# Recognition of a HEPN domain-containing protein by a minibinder

The target was a HEPN domain-containing protein, or one domain of it: MRKLGFLNKLHREGTIRIVEPSVQVQEAYRKKSESYLASAKILFENGRLEETVSMAYYSMYYMVLPLLFATGIKCENHSGAMILLKSLYGIDNARIAAAKRDRIDKQYYVDFAITAEDVRDSIEEAEAFCADLFDYMERLHQGDISRLREEATRLLEGPPG

The starting minibinder: GIGDIYELAYQGRYREALELAEEAYENGDYPAEDMARALRAALDYSYEDAANGRDSPESREVSRRLYRLYFRATYYPNN

Folding the sequences together gives this model.
Amino acid sequence: MRKLGFLNKLHREGTIRIVEPSVQVQEAYRKKSESYLASAKILFENGRLEETVSMAYYSMYYMVLPLLFATGIKCENHSGAMILLKSLYGIDNARIAAAKRDRIDKQYYVDFAITAEDVRDSIEEAEAFCADLFDYMERLHQGDISRLREEATRLLEGPPG
Amino acid sequence: GIGDIYELAYQGRYREALELAEEAYENGDYPAEDMARALRAALDYSYEDAANGRDSPESREVSRRLYRLYFRATYYPNN
């Protein structure tokens, strides 16, 4: 399935919706992202390596949501959010996609090797990714937001490009 | 002290504020709460300047580092 066709499907199903932006909702999602990342450190320091990887991933995912919400998109699908990250904002989604795969591999494959060094790198990557997204969001001007909201409507409601 | 970070940030000297804060964080020089507040102020000033047209690749790099240090001071205190 083409990535843009997948977005149209999610929109038709109601999994991706156009909504009114809210600064309060954006702040709440950002704080949730930060809370996940803080939890990752606590879990790491207590030797809970598999759980740490999951929390690092969730911190990245929850930092994508405020960006989507700033441009009037509510998305309830992880893959959909990653596709939007690239297709709407032009932000490379390879980092978060790799973190998602890493979480799945470590969660479901008990014989998969996991080291403290790999997990520490996951935390560092999540921190860097979240900082990059925060910086991107804080530099958006009203004109950028308006343009992105118009493009979002075309991506979700128009014919596949 | 901690007031130097605020003063540098207020003056728009964000790299100097960041470097001072990085050293203070590594050394555990100040309570975590004080560090987080100073870094948040520096971060807020930097984005206010960017919104007023004072933006550059260097200022973006500094702002990203300020955010990471602010997060670490808030949730990974070194004090």
């Amino acid at each position: 399935m083409r990535k843009l066709g997948f977005l149209n499907k999610l929109h038709r199903e109601g999994t991706i919706r156009i909504v009114e932006p809210s600064v309060q909702v954006q702040e709440a999602y950002r704080k949730k992202s930060e809370s996940y990342l803080a939890s990752a450190k606590i879990l790491f320091e207590n030797g809970r390596l598999e759980e740490t990887v999951s929390m690092a991933y969730y911190s990245m995912y929850y930092m994508v949501l405020p960006l989507l919400f700033a441009t009037g998109i509510k998305c309830e699908n992880h893959s959909g959010a990653m596709i939007l990250l690239k297709s709407l904002y032009g932000i490379d989604n390879a980092r978060i996609a790799a973190a998602k795969r890493d979480r799945i591999d470590k969660q479901y494959y008990v014989d998969f090797a996991i080291t403290a060094e790999d997990v520490r790198d996951s935390i560092e990557e999540a921190e860097a990714f979240c900082a990059d997204l925060f910086d991107y969001m804080e530099r958006l001007h009203q004109g950028d937001i308006s343009r992105l909201r118009e493009e979002a409507t075309r991506l979700l409601e128009g014919p596949p490009g | 002290g901690i007031g130097d970070i605020y003063e540098l940030a207020y003056q728009g000297r964000y790299r100097e504020a960041l470097e001072l804060a990085e050293e203070a964080y590594e050394n555990g020089d100040y309570p975590a709460e004080d560090m987080a507040r100073a870094l948040r102020a520096a971060l807020d000033y930097s984005y206010e300047d960017a919104a007023n047209g004072r933006d550059s690749p260097e200022s973006r790099e500094v702002s990203r580092r300020l955010y990471r240090l602010y997060f670490r001071a808030t949730y990974y205190p070194n004090n």

All structures and effects on binding were computed, not measured.

## Helix 3 and its neighbors

The first variant changed A to S at position 51 and R to Y at position 68. Binder A51, on helix 3, had grazed target H141, while R68, on helix 4, formed salt bridges with target E124 and E127 and lay against A128 and A131. The variant was expected to be a weaker binder. It could not be placed reliably on the target; lost charge pairing was a plausible cause, though neither mutation was tested alone.

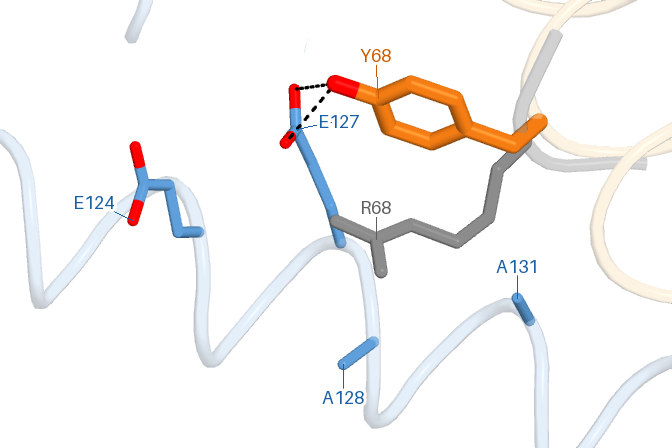
R to Y at position 68 near target E124, E127, A128 and A131, with the old side chain gray, the new one orange and target residues blue. Each close-up shows one of several predicted models, with close polar atoms joined by dashes; a bond that most other predictions lack is treated as absent in the text.

Next came Y to E at position 47 and Y to F at position 76. Binder Y47, on helix 3, had rested against target F134, D135, E138 and R139, hydrogen-bonding to D135. The binder's loop residue Y76 had touched target K41 and hydrogen-bonded to the L37 backbone. A weaker binder was expected. Its bound arrangement was uncertain, and either tyrosine's loss could have mattered.

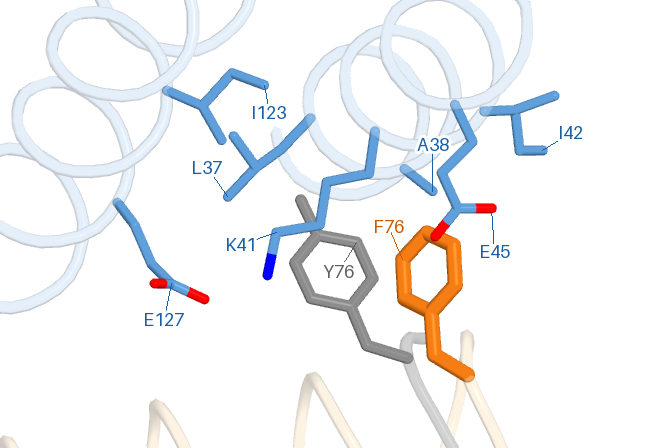
Y to F at position 76, near target L37 and K41.

L to Y at position 43 replaced a helix 3 leucine that touched target F134. This was also expected to be a weaker binder. No dependable complex emerged; tyrosine may have been too bulky there.

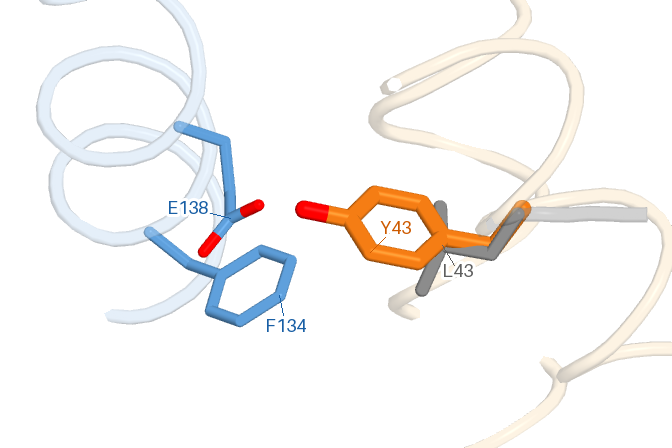
L to Y at position 43, overlaid on the earlier design's pose beside target F134 and E138.

R to D at position 40 removed a helix 3 positive charge near target R30, while Y to T at position 47 removed the ring beside target F134. Together they were expected to give a weaker binder. The binding mode was unclear, but lost aromatic packing may have outweighed any relief of repulsion.

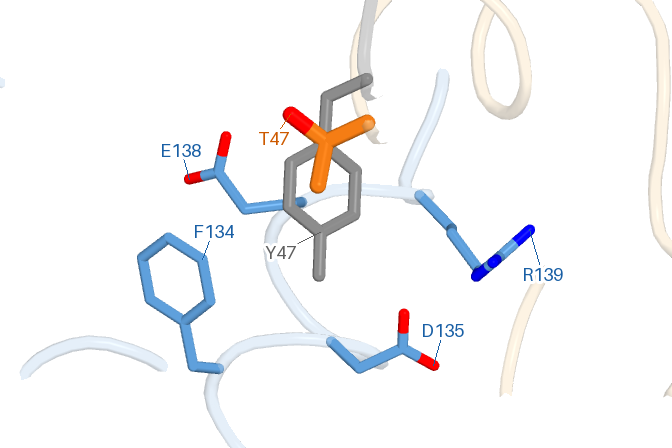
Y to T at position 47, near target F134, D135, E138 and R139.

## The surfaces around target D135 and E34

Another variant combined D to E at position 55 with R to E at position 60. Binder D55, in a loop, had formed a salt bridge with target R139, which binder R60 on helix 4 also touched despite their like charges. Predicted binding was about the same, and neither mutation was kept. Binder E55 preserved the bridge, but E60 lay near target D135, apparently trading one repulsion for another.

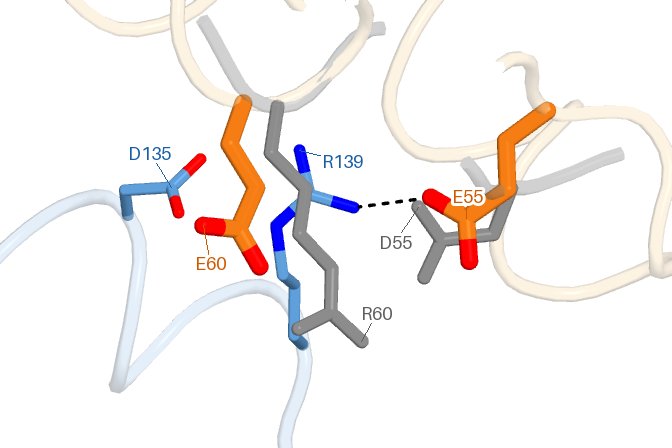
R to E at position 60 and D to E at position 55, near target D135 and R139.

Y to F at position 75 removed the hydroxyl from a helix 4 ring lying against target E34 and A38. The result was expected to be a weaker binder. It had no convincing placement, and the starting contacts did not explain why the hydroxyl mattered.

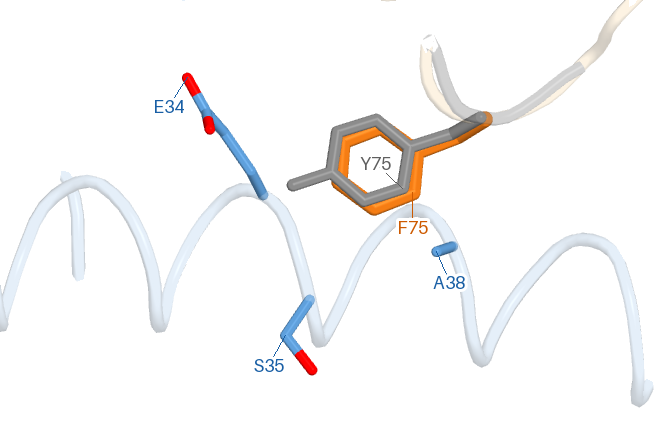
Y to F at position 75, near target E34, S35 and A38.

Y to E at position 47 was then paired with R to L at position 64. The tyrosine had hydrogen-bonded to target D135, and the helix 4 arginine had formed salt bridges with target D132 and D135. Again a weaker binder was expected. Without a reliable complex, one could only infer that adding negative charge and removing positive charge suited this acidic patch poorly.

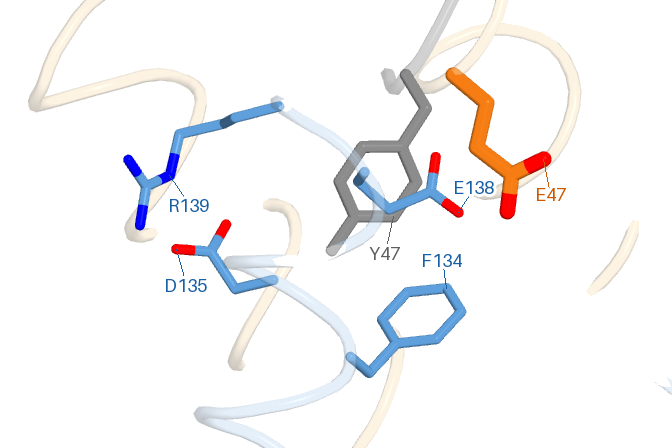
Y to E at position 47, near target F134, D135 and E138.

R to Y at position 64, made alone, replaced the same partner of target D132 and D135. It too was expected to give a weaker binder. The bound geometry was unresolved, but a rigid, neutral ring probably substituted badly for a flexible cation.

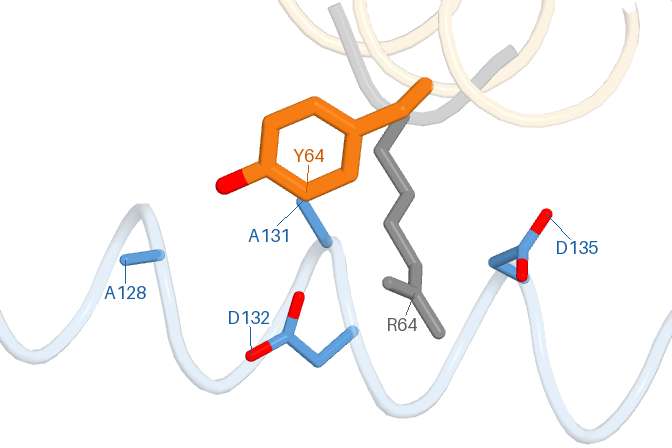
R to Y at position 64, near target A131, D132 and D135.

With the starting sequence still the working design, R to K at position 64 was combined with N to K at position 78. The arginine had paired with those target aspartates; the loop asparagine had no lasting contact. This variant was expected to be a far stronger binder and became the working design. Binder K64 touched both aspartates but formed a salt bridge only with target D132, while binder R60 gained one with target D135. Sharing out the acids may have helped, although the mutations were not separated.

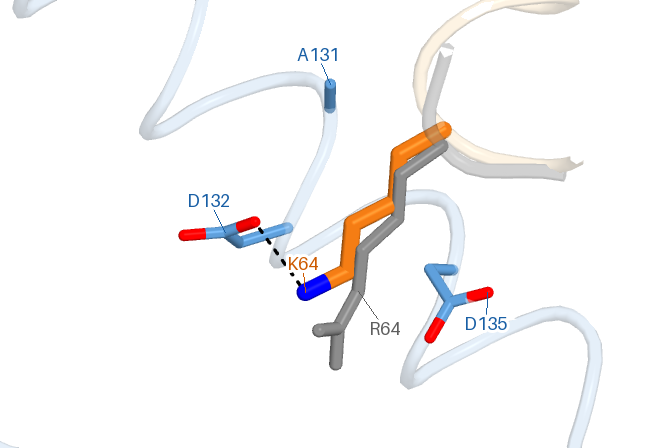
R to K at position 64, near target A131, D132 and D135.

## The end of helix 4 and the aromatic contacts

R to E at position 72 reversed a helix 4 charge that, in this working design, only brushed target K41 and E127. The variant was expected to bind about equally well and was set aside. Binder E72 formed a salt bridge with target K41, a gain perhaps canceled by repulsion from target E127.

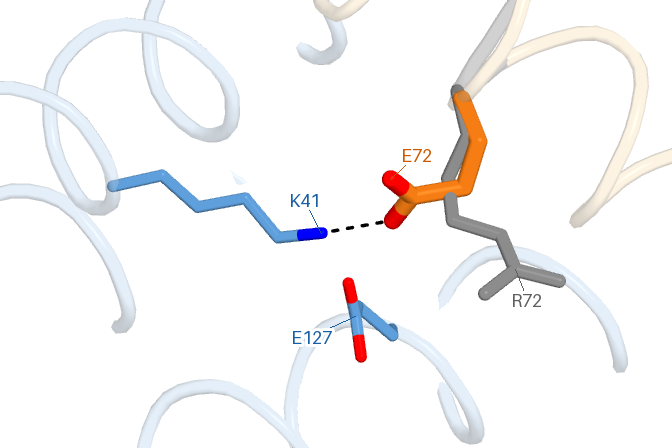
R to E at position 72, near target K41 and E127.

A to V at position 9 accompanied Y to F at position 75. Binder A9, on helix 1, had no persistent target contact, whereas Y75 now hydrogen-bonded to target E34. The pair was expected to make a weaker binder. Phenylalanine still lay against target E34 and A38 but lacked the hydrogen bond, and binder L43 lost contact with target F134. Given the earlier single mutation, the missing hydroxyl was the likelier cause.

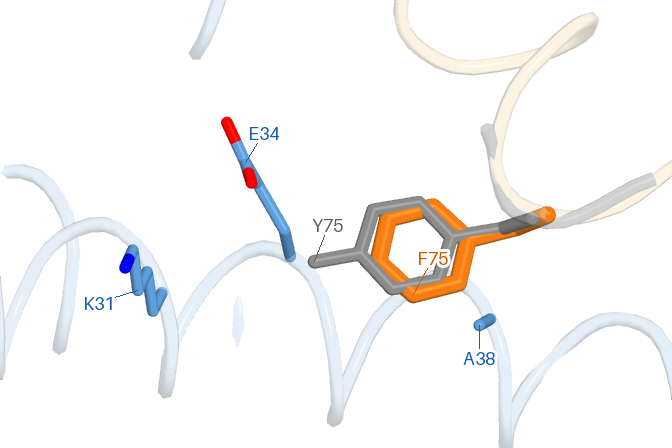
Y to F at position 75, near target K31, E34 and A38.

F to V at position 71 shrank a helix 4 side chain that spanned target E34, L37, A38 and K41. A far stronger binder was expected, and the mutation entered the working design. Valine touched only target E34, but binder Y67 gained packing against target E34 and M63, and binder Y75 against target S35. Binder Y47 lost contact with target R139. The smaller residue probably let the neighboring tyrosines settle closer.

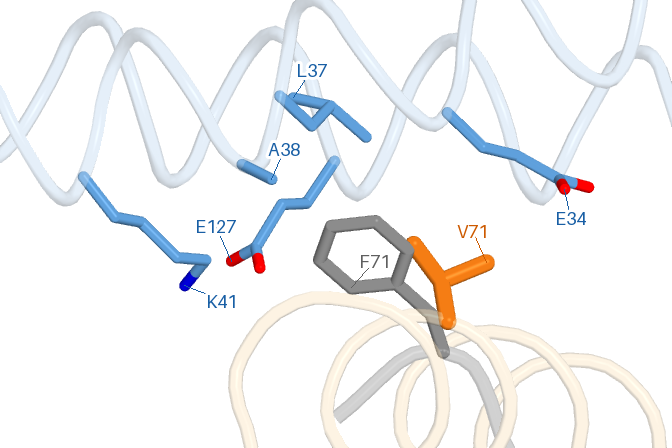
F to V at position 71, near target E34, L37, A38 and K41.

Y to E at position 47 was next made alone, replacing the tyrosine that covered target F134, D135 and E138 and hydrogen-bonded to D135. This was expected to be a far weaker binder. No trustworthy complex was obtained; glutamate presumably sacrificed ring packing while bringing negative charge toward the target's acids.

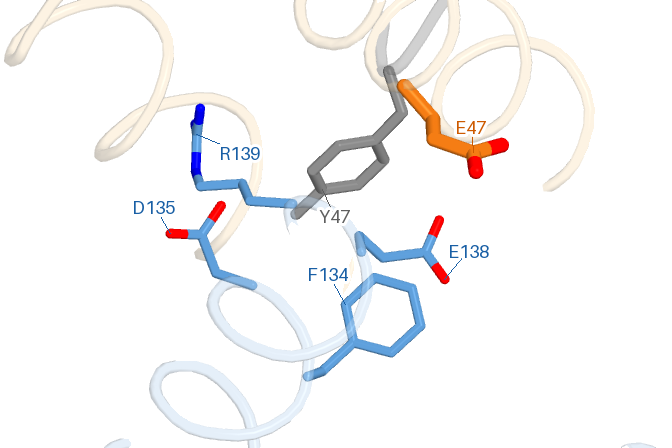
Y to E at position 47, beside target F134, D135, E138 and R139.

## The surfaces around target K41 and F134

R to Y at position 72 replaced an arginine that by now formed salt bridges with target E124 and E127 but pressed against the positively charged target K41. Expected to be a stronger binder, this variant became the working design. The tyrosine lay across target L37, A38, K41 and E127 and hydrogen-bonded to E127, although binder R68 lost its bridge to target E124. Between opposite charges, a neutral polar ring seemed to fit better than either arginine or glutamate.

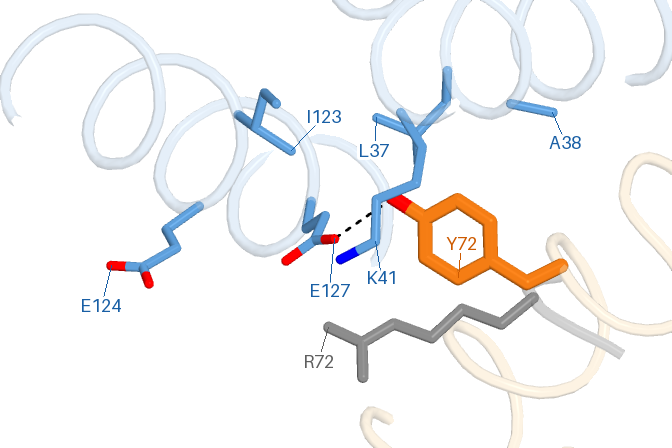
R to Y at position 72, near target L37, A38, K41 and E127.

K to R at position 78 altered a loop lysine that scarcely reached target E45. Expected binding was essentially unchanged, so lysine stayed. Arginine formed a salt bridge with that glutamate, but such a pair on a flexible loop may have been worth little.

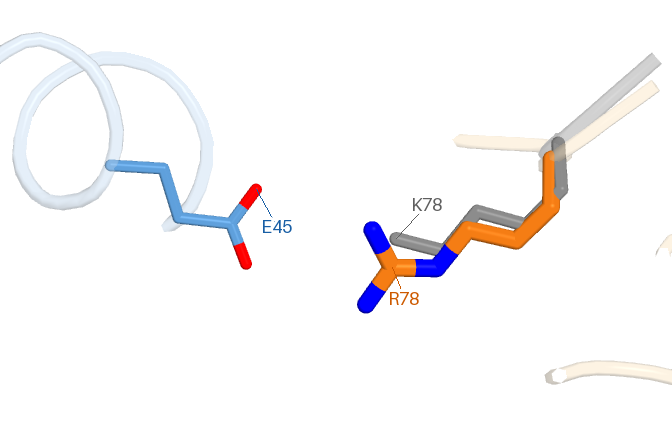
K to R at position 78, near target E45.

Y to E at position 47 was repeated in this working design, where the tyrosine still contacted target F134, D135 and E138. Once more, a far weaker binder was expected. Its placement was uncertain, suggesting that the added helix 4 contacts could not compensate.

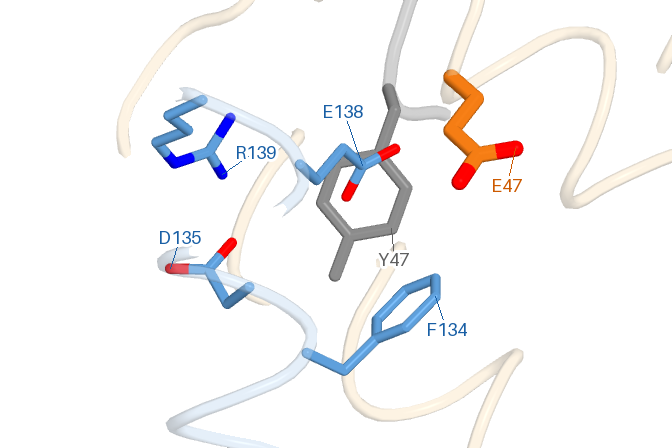
Y to E at position 47, with target F134, D135, E138 and R139.

## The whole interface

The best design carried R to K at position 64, F to V at position 71, R to Y at position 72 and N to K at position 78. It was expected to be a far stronger binder than the start, and its interface was modelled with confidence.

Its sequence: GIGDIYELAYQGRYREALELAEEAYENGDYPAEDMARALRAALDYSYEDAANGRDSPESREVSKRLYRLYVYATYYPKN

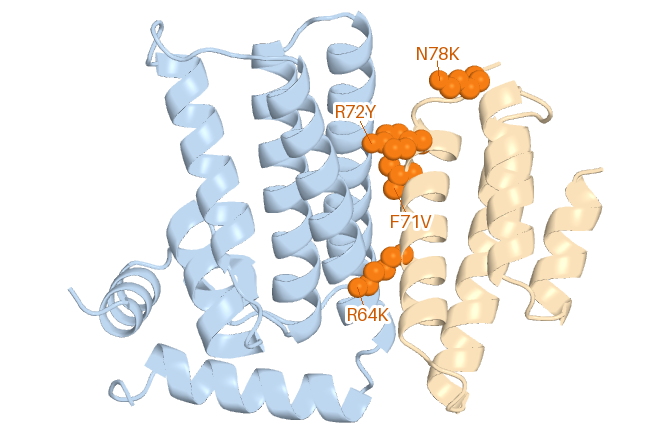
The final complex, with the target pale blue, the binder pale orange and side chains differing from the start as orange spheres.

The predictions favored tyrosines laid against the target's helices, with cations facing its acids. Binder Y47 covered target F134 and D135, binder Y67 and Y75 hydrogen-bonded to target E34, and binder Y72 spanned target K41 and E127. Among these rings, valine was preferred to phenylalanine at position 71. Binder R60, K64 and R68 paired with target D135, D132 and E127, respectively.

The predictions disfavored glutamate at position 47 most clearly, and also tyrosine at 43 or 64 and loss of the hydroxyl at 75. New salt bridges from positions 72 and 78 brought no clear predicted gain.